Researcher: The target is a short-chain dehydrogenase from Burkholderia sp. WAC0059: MTPMRLLESRSFQVAFGSIRLARNLPGQLKTPGTLAFMSPHRGSVAANAEGGLEELYRASKAALNILARGIYADIREQGHTVLTIHPGWAATSMGTLNGTVEAGIDVDTSVRGVADVVERHRRCGDHLYVDDEDRQWPW

The starting minibinder is: MSDDDADEIIIFFGGAAPLILRRGSPDRRRRILRDFLRAAQEASESGDPEAARRAAREVNERYR

Folding the sequences together gives this model.
């Protein structure tokens, strides 16, 4: 696969699409607002030491994370908040043949946790990388 | 008269249209976000990427 085809993969198109939309929205906000990106822990460079068949997926989420940090750098003086959230069920929904997914939590628990994290941090003025249990993740 | 509903929260999940959470009580925002995340997860389990996009758009329109 050539580098050009890597950038055109579905995983990367999804990541770039979200960033493009996010680049156009903060200029339309009347008051400081919050942008939240759902980004599984597979995009954490510091936390991902193993290799595997998920290279494009991991790379696309790392790209999403670094681009979101660029958005935050550009809008932080307006008081905006950016959240990058690992939703928990990604660890349970990865159901791969290699069995890398640990015992999961139910979707209800995860979505409640994400909603709580969003409400807790929605005006913090920082860019946080947290999971559904409000634990901080390394980039 | 507080600012608990003064700002917008915009949620990006996958390549779908973003969910926009607007003014409202924190309980209303939590309910909408939970509906959105459940719908997105269910659509993802279907293996159909268009289902995920549709789910996000429907929640956005339902709670405009």

Modeller: All structures and binding changes here are computed predictions for each variant, not measurements.

Researcher: How does D7A/E42R look for binding?

Modeller: Very promising: predicted binding improves greatly, and this becomes the parent. In the loop before the binder's first strand, D7 forms salt bridges with target R122 and R123. Alanine instead rests against target L29 and makes backbone hydrogen bonds with Q28 and K30, while binder E8 gains a salt bridge to that lysine. Binder helix position 42 makes no lasting contact either way, so the new backbone pairing is the likelier cause, though neither edit is tested alone.

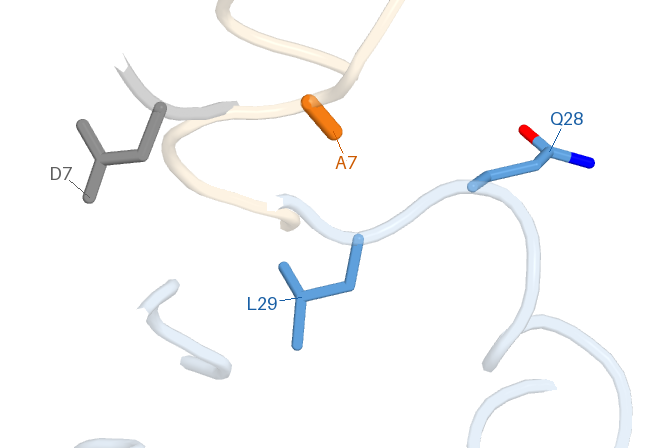
D7A near target Q28 and L29, with the old binder overlaid on the new pose, the old side chain gray, the new one orange and target residues blue. In every panel, a dashed line is a polar contact in that particular model; the text goes by what most predictions agree on, which may be fewer bonds.

Researcher: Assess whether F12P/Q41R damages binding.

Modeller: It does; predicted binding suffers, so the parent stays. Binder F12 lies among target L21, A22, L25, L35 and F37, and pairs its backbone with A36 and M38. Proline, which lacks an amide hydrogen, loses that strand pairing and some packing, plausibly explaining the decline. On the binder's helix, R41 keeps glutamine's contacts with target W89 and V107 and adds T100.

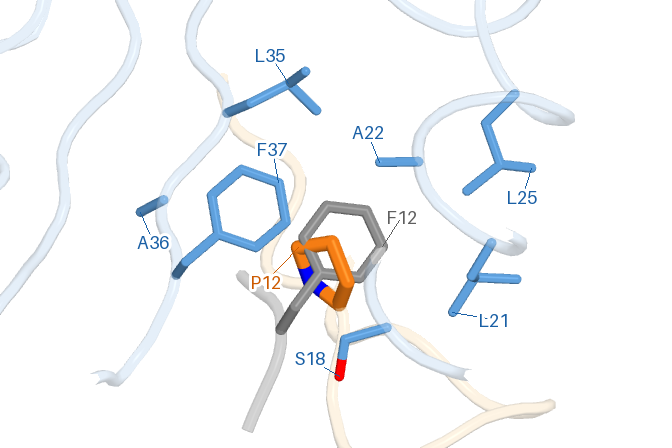
F12P among target L21, A22, L25, A36 and F37.

Researcher: Does F13Y/G15P/L33I/Q41R reduce affinity?

Modeller: No, predicted affinity increases, and all four edits carry forward. Just past the binder's strand, Y13 still lies against target M38 and W89 but adds a hydrogen bond to W89. Binder P15, like the glycine, only grazes target V14, though it may stiffen the loop. The helix edits keep their target partners: A115 and V118 for position 33, W89 and V107 for 41. The hydrogen bond may help, but the credit cannot be divided.

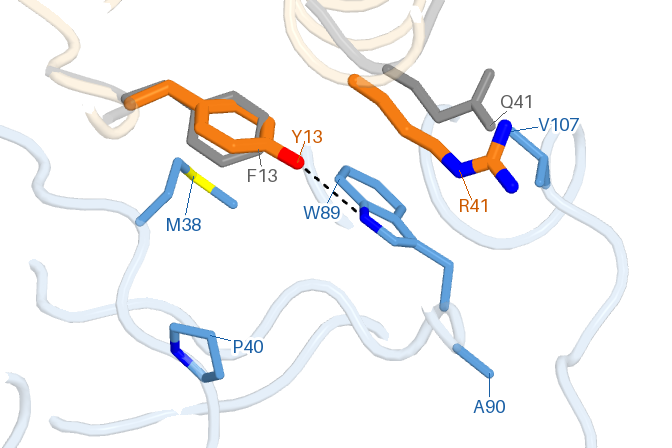
F13Y/Q41R around target M38, W89 and V107.

Researcher: Does R29Y/A40V strengthen the binder's hold?

Modeller: Yes, modelled binding strengthens, giving a new parent. On the binder's helix, R29 forms a salt bridge with target E119 but also sits against the positive R122. Tyrosine gives up the bridge and keeps the R122 contact, so relief of charge repulsion is a reasonable inference. Binder position 40 has no stable target contact before or after, although it could act through the fold.

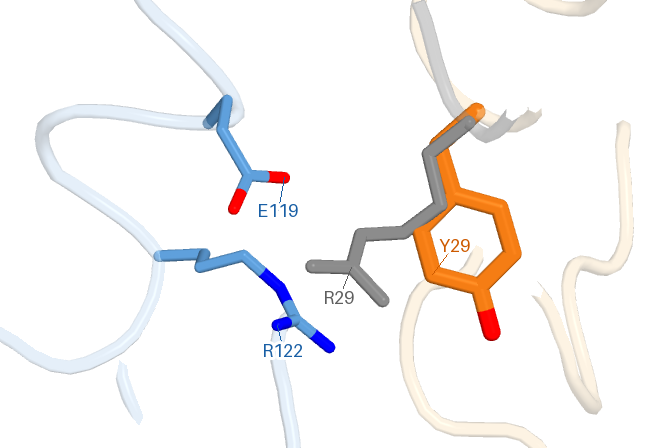
R29Y beside target E119 and R122.

Researcher: How would you describe the impact of D3N/I11S?

Modeller: Strongly negative in the prediction, so both are dropped. Binder I11 covers target A36 and M38 from the strand, whereas small, polar serine only brushes A36. Binder Y13 also loses its hydrogen bond, and binder L37 leaves target M38. The binder's D3 has only a glancing contact with target K30 to lose, so a disrupted hydrophobic cluster seems the likelier cause.

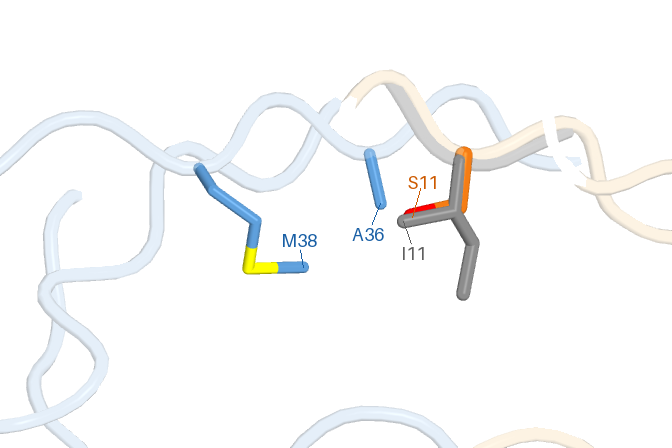
I11S beside target A36 and M38.

Researcher: How does A7Q/P15L/R30Y/R34F look?

Modeller: Very poor; computed binding deteriorates sharply, and the parent stands. Binder Q7 abandons backbone pairing with target Q28 and K30 for R122 and R123, much like the original aspartate. On the binder's helix, Y30 replaces the salt bridge to target D116 with a hydrogen bond, and F34 trades target R112 for D108. Binder L15 still touches target V14. The lost pairing and salt bridge may both matter.

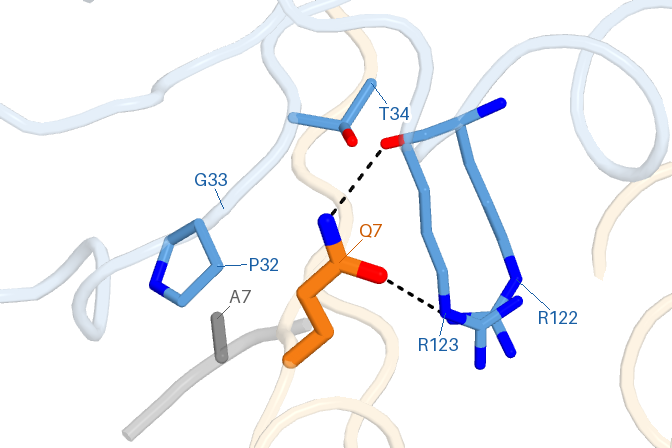
A7Q near target T34, R122 and R123, with the old binder overlaid on the new pose.

Researcher: Assess whether E8Q/I11L/R38Y/E45L damages binding.

Modeller: It doesn't; predicted binding is stable, but nothing is adopted. Binder Q8 loses the salt bridges to target K30 and R122 while retaining backbone pairing with T34. Binder L11 preserves the packing against target A36 and M38. In the binder's helix, Y38 swaps a salt bridge with target D108 for broader packing, and L45 loses faint contacts with target T96 and V101. These salt bridges appear dispensable, unless the other changes compensate.

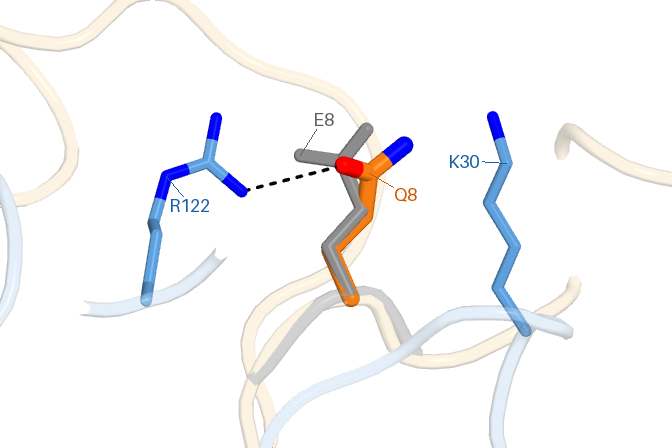
E8Q with target K30 and R122.

Researcher: Does I11V/F12P reduce affinity?

Modeller: No, modelled affinity seems steady, and the parent remains. Proline again loses the backbone bonds at binder position 12, along with nearly all of phenylalanine's packing. This time, however, the pose shifts: binder V11 takes over pairing with target A36 and M38, and binder A6 replaces A7 opposite target Q28 and K30. Sliding by one residue apparently rescues the strand.

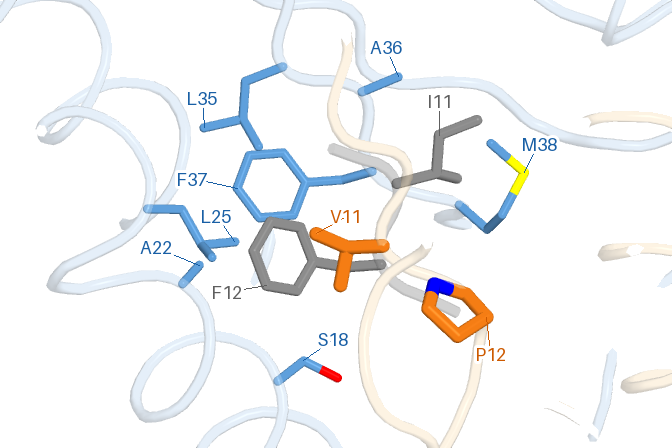
I11V/F12P along target A36, F37 and M38.

Researcher: Does R34L/R41F strengthen the hold on the target?

Modeller: No, binding is predicted to weaken, so neither helix edit is kept. Binder L34 still meets target V111 and R112, and binder F41 still meets target W89 and V107. Nearby, binder R30 loses packing against target A115 and E119 and approaches the like-charged R112. That might contribute, but the edited residues' own contacts do not explain the loss.

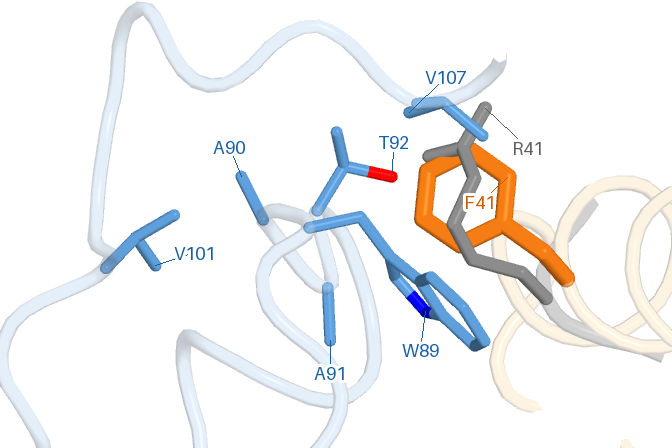
R41F near target W89, V101 and V107.

Researcher: What is the impact of A7E/F12A/Y13F/L37I?

Modeller: Heavily negative for expected binding; the pose moves, and the parent is retained. Binder E7 leaves its backbone partners for a salt bridge with target R123. Binder A12 keeps the strand pairing but cannot fill the ring's hydrophobic site. Binder F13 loses target W89, and helix residue 37 goes from covering target M38, V111 and V114 to skimming V111. Any of these losses could contribute.

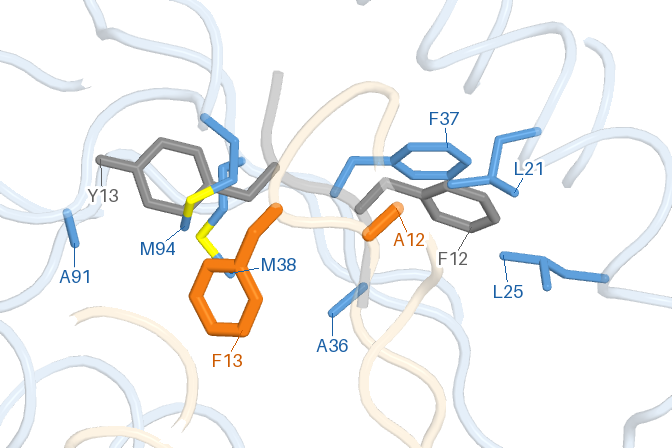
F12A/Y13F with target L21, L25, F37 and M38.

Researcher: How does A6Q/I9W/F12H/G47M look for binding?

Modeller: Very poor; predicted binding falls steeply, and the edits are discarded. Binder H12 keeps its backbone bonds but loses target S18 and L25. On the same strand, bulky W9 adds target E119 to T34, V118 and R122. In the binder's loops, Q6 adds target L29, and position 47 stays off the interface. Crowding at 9 or poorer packing at 12 is possible, but the contacts hardly explain so large a drop.

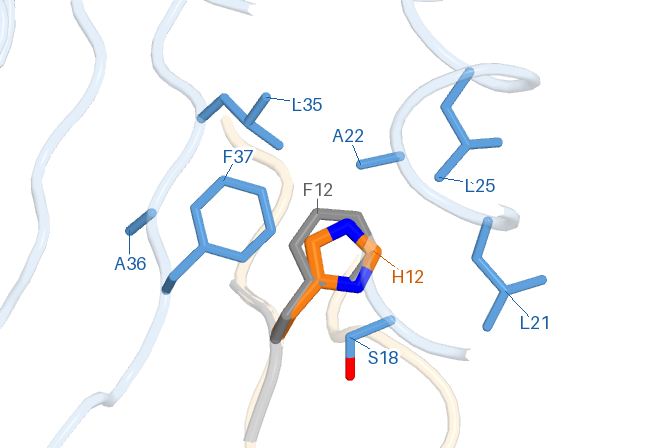
F12H among target S18, L21, A22, L25 and F37.

Researcher: Assess whether F12H/R41M damages binding.

Modeller: It doesn't; computed binding holds level, and the parent is unchanged. Here binder H12 loses target L21 but keeps L25 and hydrogen bonds to the backbone of S18. Binder M41 stays on target W89, exchanging V107 for P87 and V111. Histidine can therefore be tolerated, which suggests the previous round's loss involves its companion edits. Binder Y13's hydrogen bond also disappears, so it seems not to be essential.

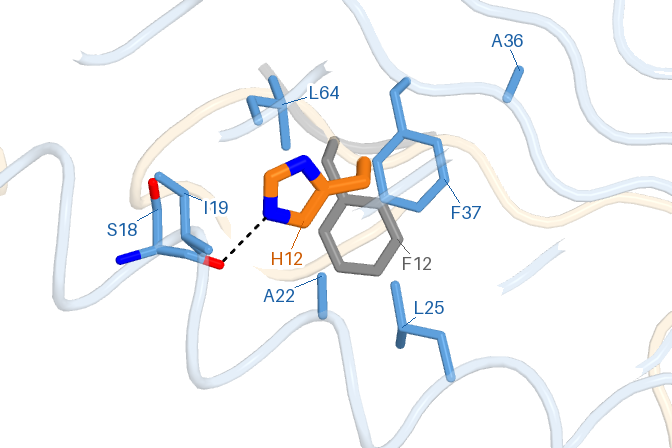
F12H beside target S18, A22, L25 and F37.

Researcher: Does D3S/I9V reduce affinity?

Modeller: No, predicted affinity stays about the same, so the parent continues. The shorter valine on the binder's strand keeps target T34 but no longer reaches V118 or R122. Serine at binder position 3 skims target K30 as aspartate does. Isoleucine's extra reach apparently adds little.

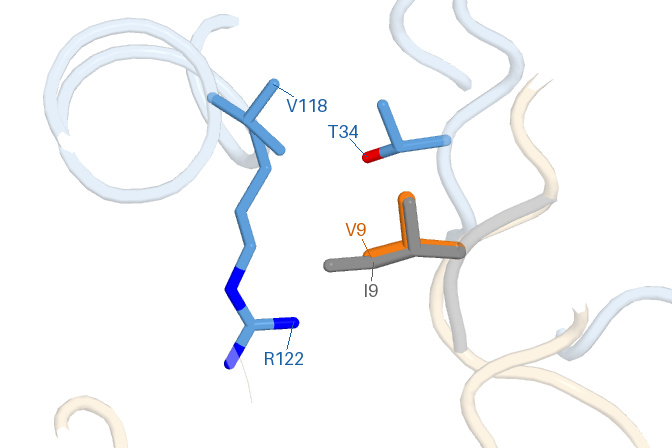
I9V with target T34, V118 and R122.

Researcher: Does A7D/Y13F strengthen the binder's hold?

Modeller: No, modelled binding weakens, and neither reversion is kept. The pose shifts as binder D7 returns to target R122 and R123, giving up backbone bonds with Q28 and K30. Binder F13 leaves target W89 for I105 and a backbone bond with E102. This fits the idea that backbone pairing at position 7 is worth more than salt bridges, though position 13 may share responsibility.

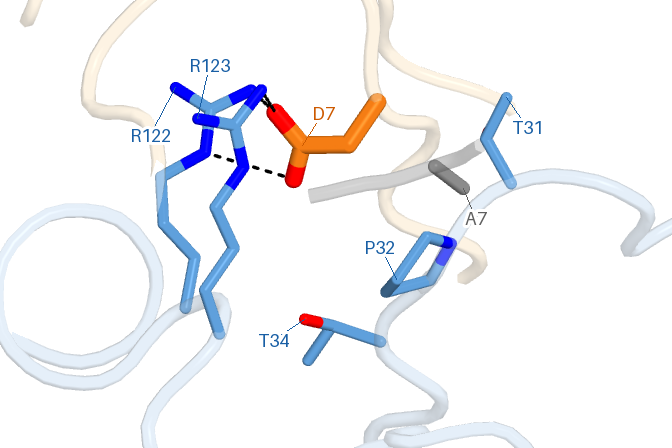
A7D near target T34, R122 and R123, with the old binder overlaid on the new pose.

Researcher: How would you describe the impact of P18D/R30L?

Modeller: Strongly negative, by the prediction, so the parent stays. Binder R30 lies along target A115 and E119 and forms a salt bridge with D116; leucine keeps only A115. Binder loop position 18 just grazes target L21 either way. The pose shifts, and the binder's Y13 and G14 lose their hydrogen bonds to target W89 and S18. Removing a positive charge from this acidic patch may unseat the helix, or losing proline may loosen the loop.

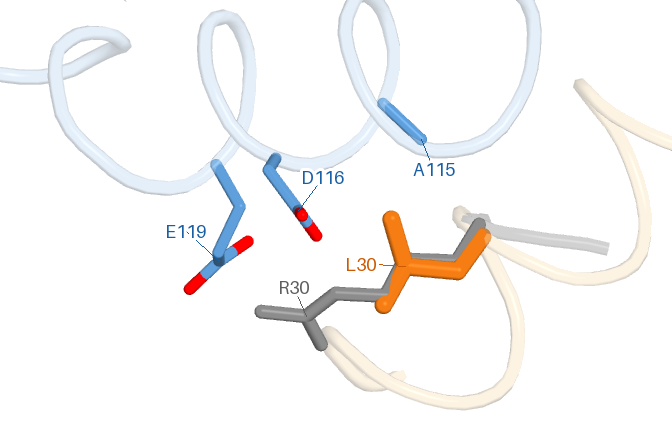
R30L facing target A115, D116 and E119.

Researcher: How does I33Y/L37W look?

Modeller: Very poor; expected binding deteriorates greatly, and both are rejected. In the parent, binder I33 sits on target A115 and V118, and binder L37 on target M38, V111 and V114. In the shifted pose, the tyrosine reaches only target V111 and the tryptophan only V107, while binder Y13 loses target W89. The rings are probably too large for this close-fitting helix face.

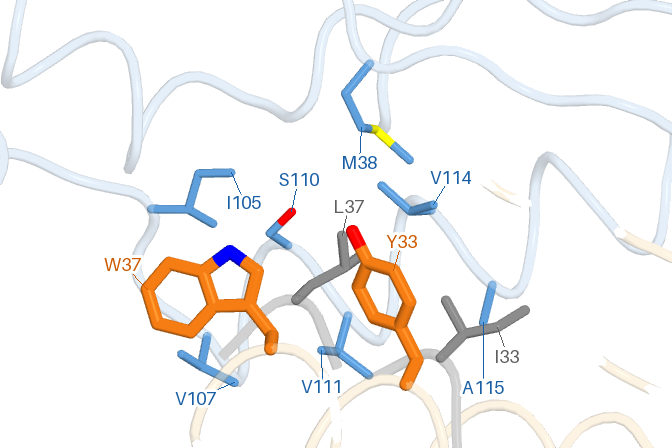
I33Y/L37W near target M38, V107, V111, V114 and A115.

Researcher: Which design comes out best overall?

Modeller: The parent from round four, carrying D7A/F13Y/G15P/R29Y/L33I/A40V/Q41R/E42R. It is predicted to bind far better than the start, with a confidently modelled interface. Its sequence is: MSDDDAAEIIIFYGPAAPLILRRGSPDRYRRIIRDFLRAVRRASESGDPEAARRAAREVNERYR

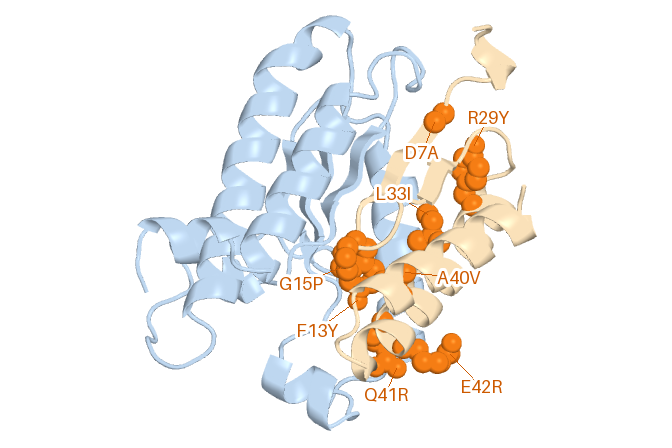
The final complex, with the target pale blue, the binder pale orange and side chains that differ from the start as orange spheres.

Researcher: What does this target want from a binder?

Modeller: The predictions favor a binder strand, positions 8 to 12, paired with the backbone of target T34, A36 and M38, with alanine at binder position 7 extending the pairing to target Q28 and K30. The strand suits aliphatic side chains at 9 to 11 and a ring at 12 facing target A22, L25 and F37. Tyrosine follows at 13, against target M38 and W89.

On the binder's helix, they favor isoleucine or leucine at 33 and leucine at 37 for the hydrophobic surface from target V111 to V118. Around these sit tyrosine at 29 beside target R122, arginine at 30 for target D116, and arginines at 34 and 41 against target V111 and W89.

They disfavor acidic residues or glutamine at binder position 7, serine at 11, loss of the charge at 30, and large aromatics at 33 and 37. Proline at 12 seems tolerable only when the strand can pair again by sliding. Because every round combines edits, these single-position preferences remain inferences.